The target is a DUF4258 domain-containing protein from a Syntrophomonadaceae bacterium.

Target sequence: MDIVVSQHAIKRYRKRTFSFDQSDQEVEALLANVVQKGQILSRRPGDVWELKYRDSYVVVDIDIDSDKVTVITFLGDQVYRRWAKKKEIMPRYVPRKVAR

Starting nanobody, numbered sequentially along the chain: QVQLVESGGGSVQAGGSLRLSCVASGDTFSNLDFGWFRQAPGKEREGVAALIWLAGLTYYADSVKGRFTVSLDNAKNTVYLQMNSLKPEDTALYYCAARTVPNLQLLRPEQYDYWGQGTQVTVSA

Here is the predicted structure of the unmutated complex.
Amino acid sequence: MDIVVSQHAIKRYRKRTFSFDQSDQEVEALLANVVQKGQILSRRPGDVWELKYRDSYVVVDIDIDSDKVTVITFLGDQVYRRWAKKKEIMPRYVPRKVAR
Amino acid sequence: QVQLVESGGGSVQAGGSLRLSCVASGDTFSNLDFGWFRQAPGKEREGVAALIWLAGLTYYADSVKGRFTVSLDNAKNTVYLQMNSLKPEDTALYYCAARTVPNLQLLRPEQYDYWGQGTQVTVSA
């Protein structure tokens, strides 16, 4: 799968980690690594998923037809997420989707 | 613990169809991801299709895309692989596999924890 990192996700990463000394390429690589190595935590409406790798949380769009994963946003690290208190942490129901 | 039993293999002519079944048993079935894998003689095991329960996603290897369909019957704890337009190159031992930790390494055998014994599919020219 091809991994694309949005400019919005890069901006959110910097804002929510206070990491302003990294290049766009360095941030892209960090966020792409969450896709490559991360665990799927939950599904959100609109065919987007929350992924976690270590202390990094992202929301991704997965386009199976184009074999592409887009990092839409960075939700924060565990410290930020605890502070923000999020409703999407606990998936209680995952609808079955049959093959595309 | 998860146990997987495949069935539905057999011999068909090229252009034919088969449906493989994988019956899963165990105490965590509803949260499992599933994958179909195959191994031809003298080749490495390769991913064919995956069904990611938590994400509601299906994914296919390029070599089978448009010909194979994975599906799930919750009431029967069964995963299916519908194989259409079969080719001699599809001849292999087919395995059902499962895992409890979902990730985007969809067709990597090392990411799957539970395996069936396999069912043979033979496609003659």

Every structure and outcome here is a prediction, with no binding measurements behind it.

## Round 1

In the nanobody's CDR2, Leu54 grazes target Ile40, Leu41 and Arg43, and Gly56 grazes Arg43. What does Leu54Phe/Gly56Pro do?

Result: The calculation has no real preference, so the starting design stays. Phe54 packs against target Ile40, Leu41 and Ser42. Binder Ala55 gains a backbone hydrogen bond to Arg43 but loses one to Trp49, along with its Ile40 packing, so gains and losses may cancel.

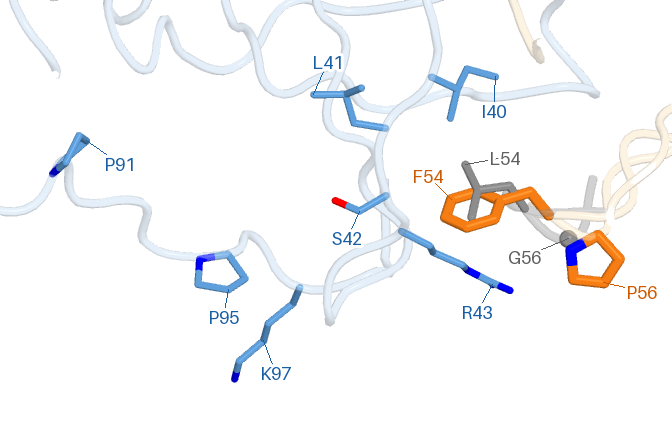
Leu54Phe/Gly56Pro near target Ile40, Leu41, Ser42 and Arg43, with old side chains gray, new ones orange and target residues blue. Throughout, dashed lines are the polar contacts of just the one model drawn; a bond that most other predictions lack is treated as absent in the text.

## Round 2

Tyr59 in CDR2 rests on target Met1 and Ile64 and hydrogen-bonds to Asp67, while Gly56 brushes Arg43. How does Gly56Asp/Tyr59Ile fare?

Result: It is disfavored by the calculation. The pose shifts, Asp56 forms a salt bridge with target Arg43, and binder Leu57 reaches Ile64. However, Ile59 only skims Ile64, and losing the tyrosine's contacts probably outweighs these gains.

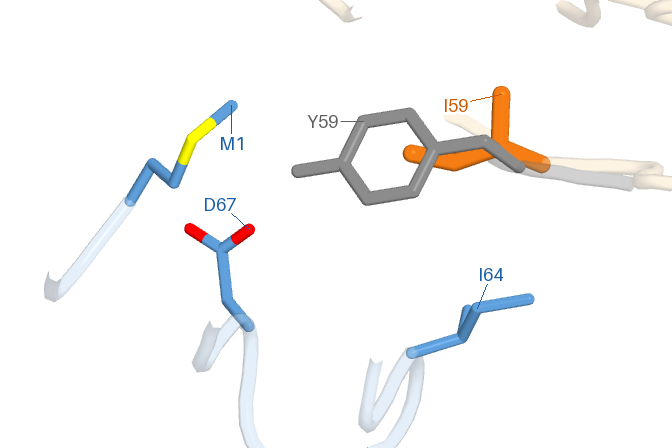
Tyr59Ile with target Met1, Ile64 and Asp67.

## Round 3

Ala55 in CDR2 packs against target Ile40 and Trp49, with a backbone hydrogen bond to Trp49, and Gly56 lies by Arg43. What follows from Ala55Ser/Gly56His?

Result: The calculation disfavors the pair and cannot place the nanobody reliably. Serine's hydroxyl may suit this hydrophobic patch poorly, or histidine may crowd the loop.

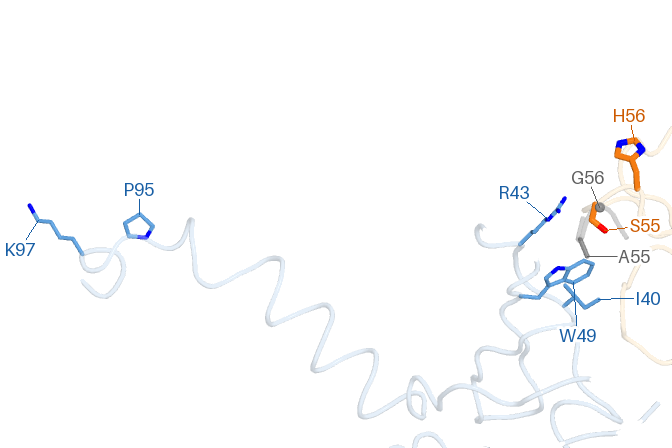
Ala55Ser/Gly56His near target Ile40, Arg43 and Trp49.

## Round 4

In CDR3, Val101 leans on target Gln39, while Pro102 packs against Ile40 and shares a backbone-to-backbone hydrogen bond with it. What is the effect of Val101Thr/Pro102Trp?

Result: This variant is strongly disfavored, and no dependable pose emerges. Proline's ring restricts the backbone and may hold it ready to pair with the target's strand, which tryptophan would not do.

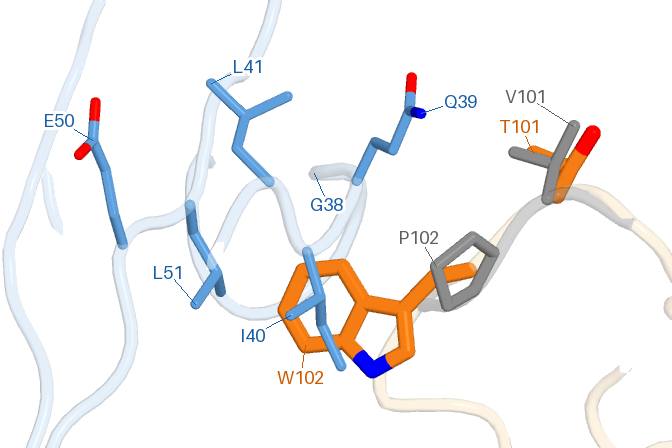
Val101Thr/Pro102Trp laid onto the earlier pose, beside target Gln39, Ile40 and Leu41.

## Round 5

Binder Leu51, in CDR2, has no consistent target contact, and Leu54 lightly touches target Ile40, Leu41 and Arg43. How does Leu51Pro/Leu54Trp compare?

Result: The calculation strongly disfavors it, leaving the pose uncertain. Proline removes a backbone hydrogen-bond donor and could distort the strand leading into the loop, though tryptophan's bulk may also matter.

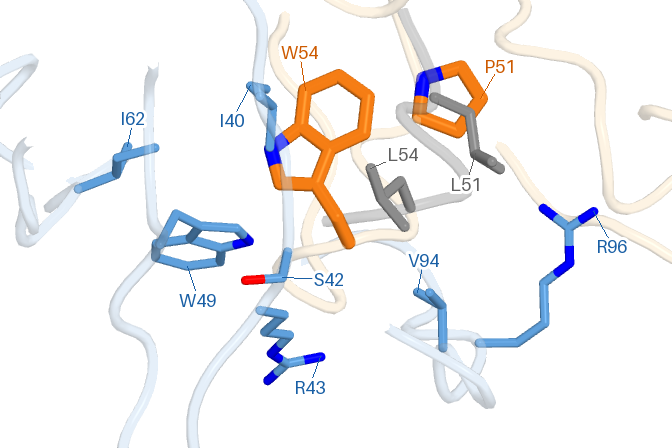
Leu51Pro/Leu54Trp laid onto the earlier pose, near target Ile40, Ser42, Arg43 and Trp49.

## Round 6

Gly56 sits at the edge of target Arg43, and Pro102 both packs and pairs with Ile40. What happens with Gly56Gln/Pro102Glu?

Result: The pair is heavily disfavored, with no trustworthy placement. Glutamate would loosen the loop and put a charge beside hydrophobic Ile40, a plausible cause that cannot be separated from the glutamine's effect.

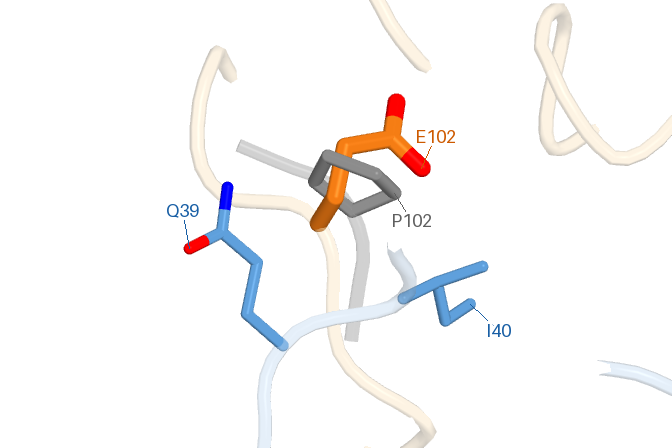
Pro102Glu beside target Gln39 and Ile40.

## Round 7

Leu57 in CDR2 lies against target Trp49, and Tyr59 contacts Met1, Ile64 and Asp67. Where does Leu57Tyr/Tyr59Thr lead?

Result: It is strongly disfavored by the calculation, and the binding mode is unresolved. Threonine is probably too short to replace the tyrosine's contacts, and a ring at 57 may not compensate.

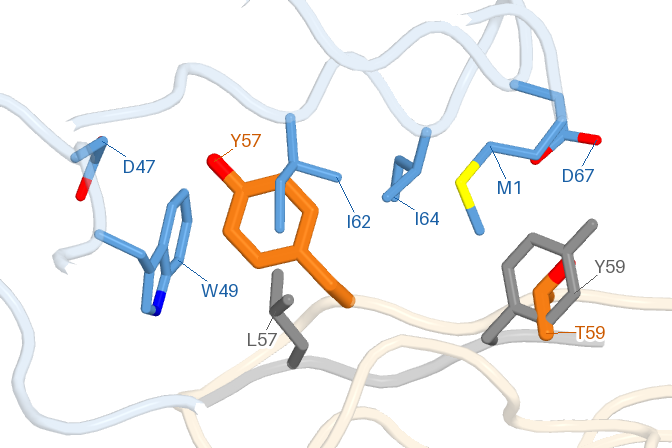
Leu57Tyr/Tyr59Thr with target Met1, Trp49, Ile64 and Asp67.

## Round 8

Asp33 in CDR1 makes no lasting target contact, and Leu54 just reaches target Ile40, Leu41 and Arg43. What does Asp33Asn/Leu54Gln do?

Result: The calculation is indifferent, and the starting design remains. Neither new residue engages the target steadily. In a shifted pose, binder Ile52 meets Ile40 and Leu57 meets Ile64, while Ala55 loses its Ile40 packing and Trp49 hydrogen bond, and Leu104 leaves target Leu51. Leu54's light contacts appear dispensable.

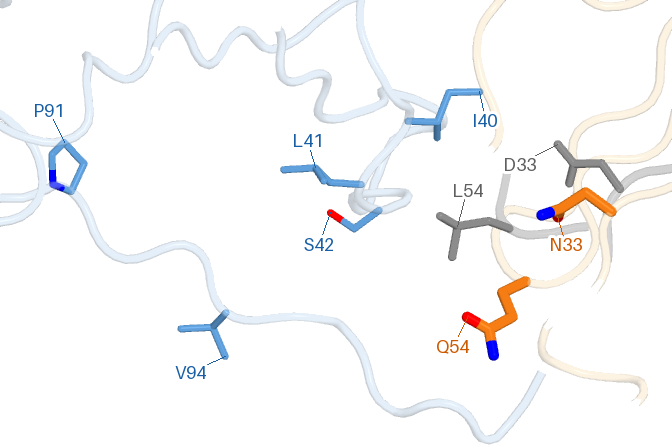
Asp33Asn/Leu54Gln, shown with target Ile40, Leu41 and Ser42.

## Round 9

Leu54 skims target Ile40, Leu41 and Arg43, and Leu106 in CDR3 skims Met1. How does Leu54Ile/Leu106Phe fare?

Result: Favored by the calculation, it becomes the best design so far. Ile54 packs against target Ile40 and Leu41, and Phe106 against Met1. Firmer hydrophobic contact in both loops may explain the gain, even though Tyr59 leaves Met1 and Ala55 loses its Ile40 packing and Trp49 hydrogen bond.

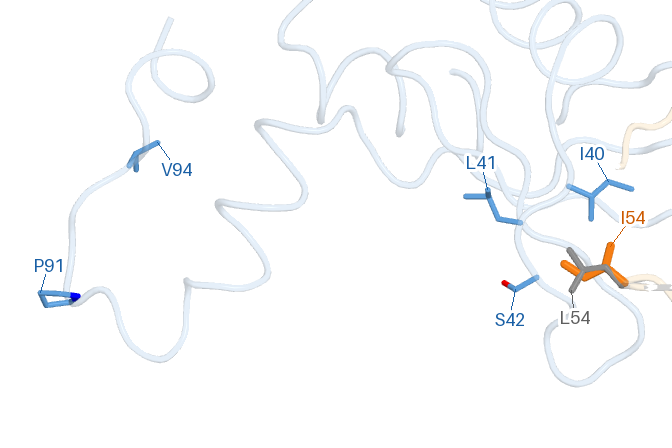
Leu54Ile beside target Ile40, Leu41 and Ser42.

## Round 10

Ala55 now packs only against target Trp49, and Asn103 in CDR3 brushes Gly38 and Ile40. What comes of Ala55Leu/Asn103Thr?

Result: The calculation favors the pair, and both changes carry forward. Leu55 spans target Ile40, Trp49 and Ile62, while binder Leu57 leaves Trp49. Thr103 only grazes Gly38, Gln39 and Ile40, so fuller coverage of the hydrophobic patch is the likelier, though unproven, reason.

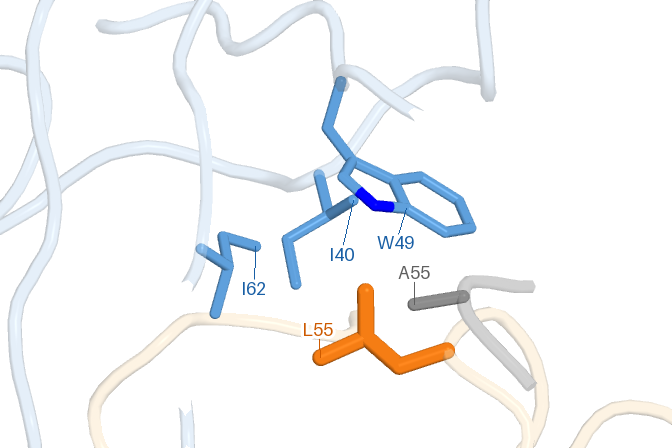
Ala55Leu with target Ile40, Trp49 and Ile62.

## Round 11

Val101 rests on target Gln39, and Gln105 in CDR3 hydrogen-bonds to the backbone of Gln36. How does Val101Gln/Gln105Asn compare with the best design so far?

Result: It is disfavored. Gln101 still packs against Gln39 and Asn105 keeps the hydrogen bond, so the contacts do not explain the decline.

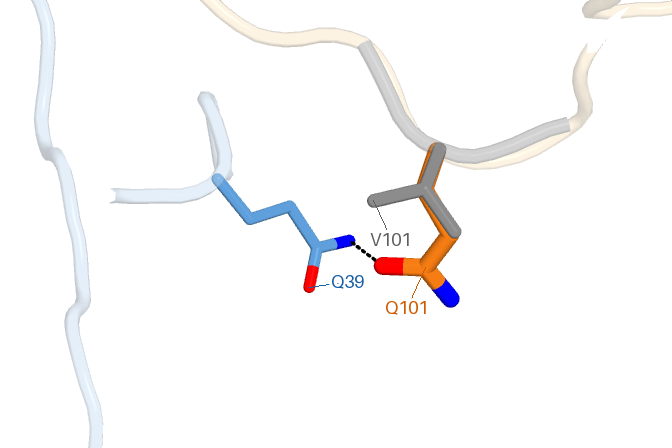
Val101Gln against target Gln39.

## Round 12

Leu55 covers target Ile40, Trp49 and Ile62, and Pro102 packs and pairs with Ile40. What does Leu55Phe/Pro102Gly bring?

Result: The calculation strongly disfavors it. Phe55 keeps Ile40 and Trp49 but misses Ile62, and binder Phe106 loses a contact with target Ile64. Gly102 retains the backbone hydrogen bond without the packing, suggesting that proline's ring matters beyond that bond.

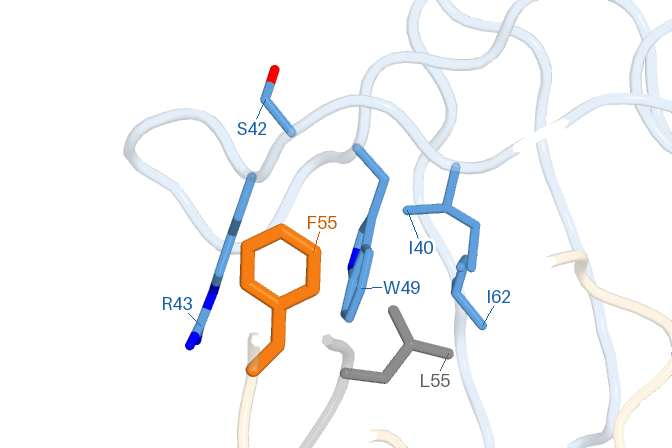
Leu55Phe near target Ile40, Trp49 and Ile62.

## Round 13

Pro102 sits against target Ile40, sharing a backbone hydrogen bond, and Thr103 lightly touches Gly38, Gln39 and Ile40. What happens with Pro102Asn/Thr103Leu?

Result: This variant is heavily disfavored and has no reliable pose. Asparagine lacks proline's rigid, nonpolar ring, which may be the cause, although the larger Leu103 could contribute.

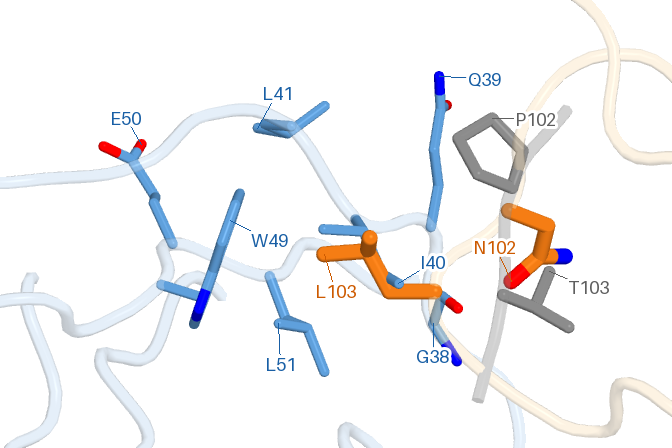
Pro102Asn/Thr103Leu laid onto the earlier pose, beside target Gly38, Gln39 and Ile40.

## Round 14

Leu55 contacts target Ile40, Trp49 and Ile62, while Tyr59 packs against Ile64 and hydrogen-bonds to Asp67. What is the effect of Leu55Ile/Tyr59Phe?

Result: These changes are disfavored by the calculation. Ile55 keeps only Ile40 and Trp49, and Phe59 keeps Ile64 but has no hydroxyl for Asp67. The missing hydroxyl or isoleucine's branching near the backbone could be responsible.

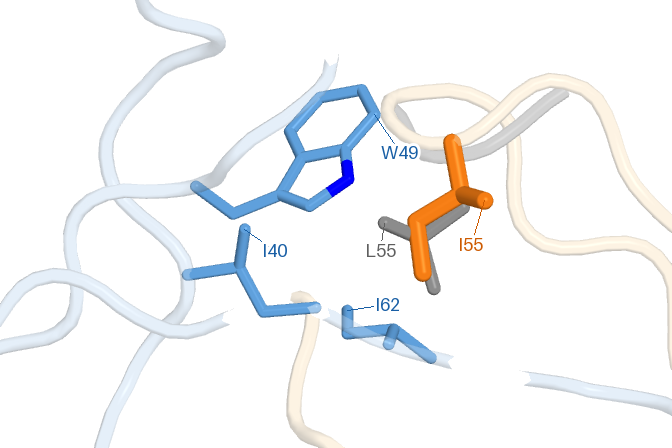
Leu55Ile with target Ile40, Trp49 and Ile62.

## Round 15

Leu55 lies on target Ile40, Trp49 and Ile62, and Leu104 in CDR3 nestles among target Ile40, Leu51, Ile62 and Val69. How does Leu55Trp/Leu104Val fare?

Result: It is strongly disfavored, and the pose moves. Trp55 packs against target Leu41, Ser42 and Trp49, and Val104 against Val35, Ile40 and Ile62, losing Leu51 and Val69. Binder Ile54 leaves Ile40, and Leu57 returns to Trp49. Tryptophan may be too large for its site and valine too short for its own.

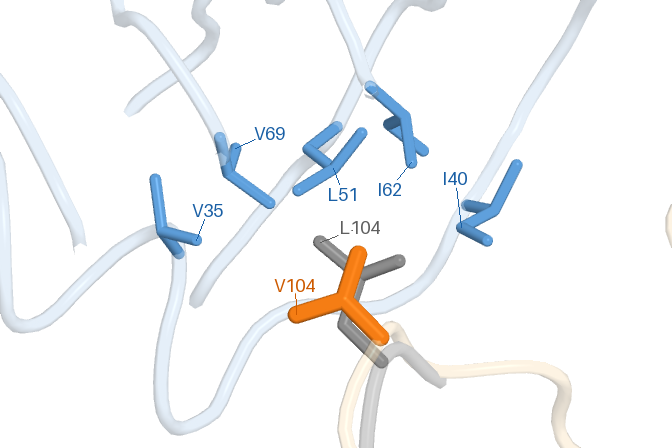
Leu104Val among target Val35, Ile40, Leu51, Ile62 and Val69.

## Round 16

Leu55 packs against target Ile40, Trp49 and Ile62, while Gln111 in CDR3 has no stable target contact. What does Leu55Met/Gln111Phe do?

Result: The calculation favors it, and both changes are kept. Met55 contacts target Ile40 and Trp49, Phe111 grazes Gln36 and Lys37, and binder Ile54 regains packing with Leu41. Contact with Ile62 therefore seems optional at position 55. Methionine's flexibility may let the loop settle, but these modest differences do not clearly explain the gain.

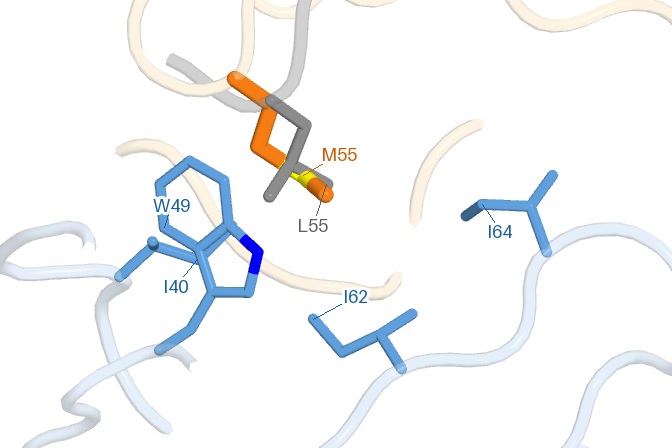
Leu55Met with target Ile40, Trp49, Ile62 and Ile64.

## What the predictions favor

The best design overall carries Leu54Ile/Ala55Met/Asn103Thr/Leu106Phe/Gln111Phe. The calculation strongly favors it over the start and models its interface with confidence.

Final sequence: QVQLVESGGGSVQAGGSLRLSCVASGDTFSNLDFGWFRQAPGKEREGVAALIWIMGLTYYADSVKGRFTVSLDNAKNTVYLQMNSLKPEDTALYYCAARTVPTLQFLRPEFYDYWGQGTQVTVSA

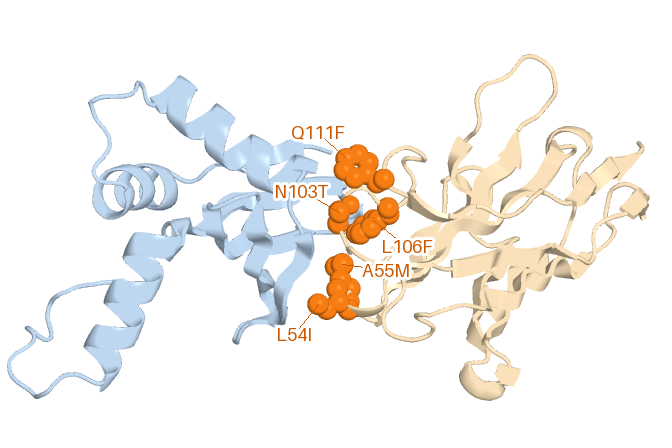
The final complex, with the target pale blue, the nanobody pale orange and side chains that differ from the start as orange spheres.

The predictions favor covering the target's hydrophobic surface around Ile40 with both CDR2 and CDR3. Since changes always came in pairs, each positional preference is an inference.

In CDR3, Pro102 supplies a rigid ring and backbone pairing at target Ile40, and Leu104 has the length to reach target Ile40, Leu51, Ile62 and Val69. Around them, Val101 rests on Gln39, Gln105 hydrogen-bonds to the Gln36 backbone, and aromatic Phe106 ends up against Ile64.

In CDR2, the predictions favor medium-sized hydrophobic side chains: isoleucine at the fairly tolerant position 54, against target Ile40 and Leu41, and methionine or leucine at 55, against Ile40 and Trp49. Leu57 and Tyr59 cover target Ile64. Every variant replacing Tyr59 is disfavored, although its Asp67 hydrogen bond is absent from the final model.

Above all, the predictions argue against replacing Pro102. They also discourage shortening Leu104, placing proline at 51, putting serine, isoleucine or an aromatic ring at 55, and giving up Tyr59 for a salt bridge to target Arg43.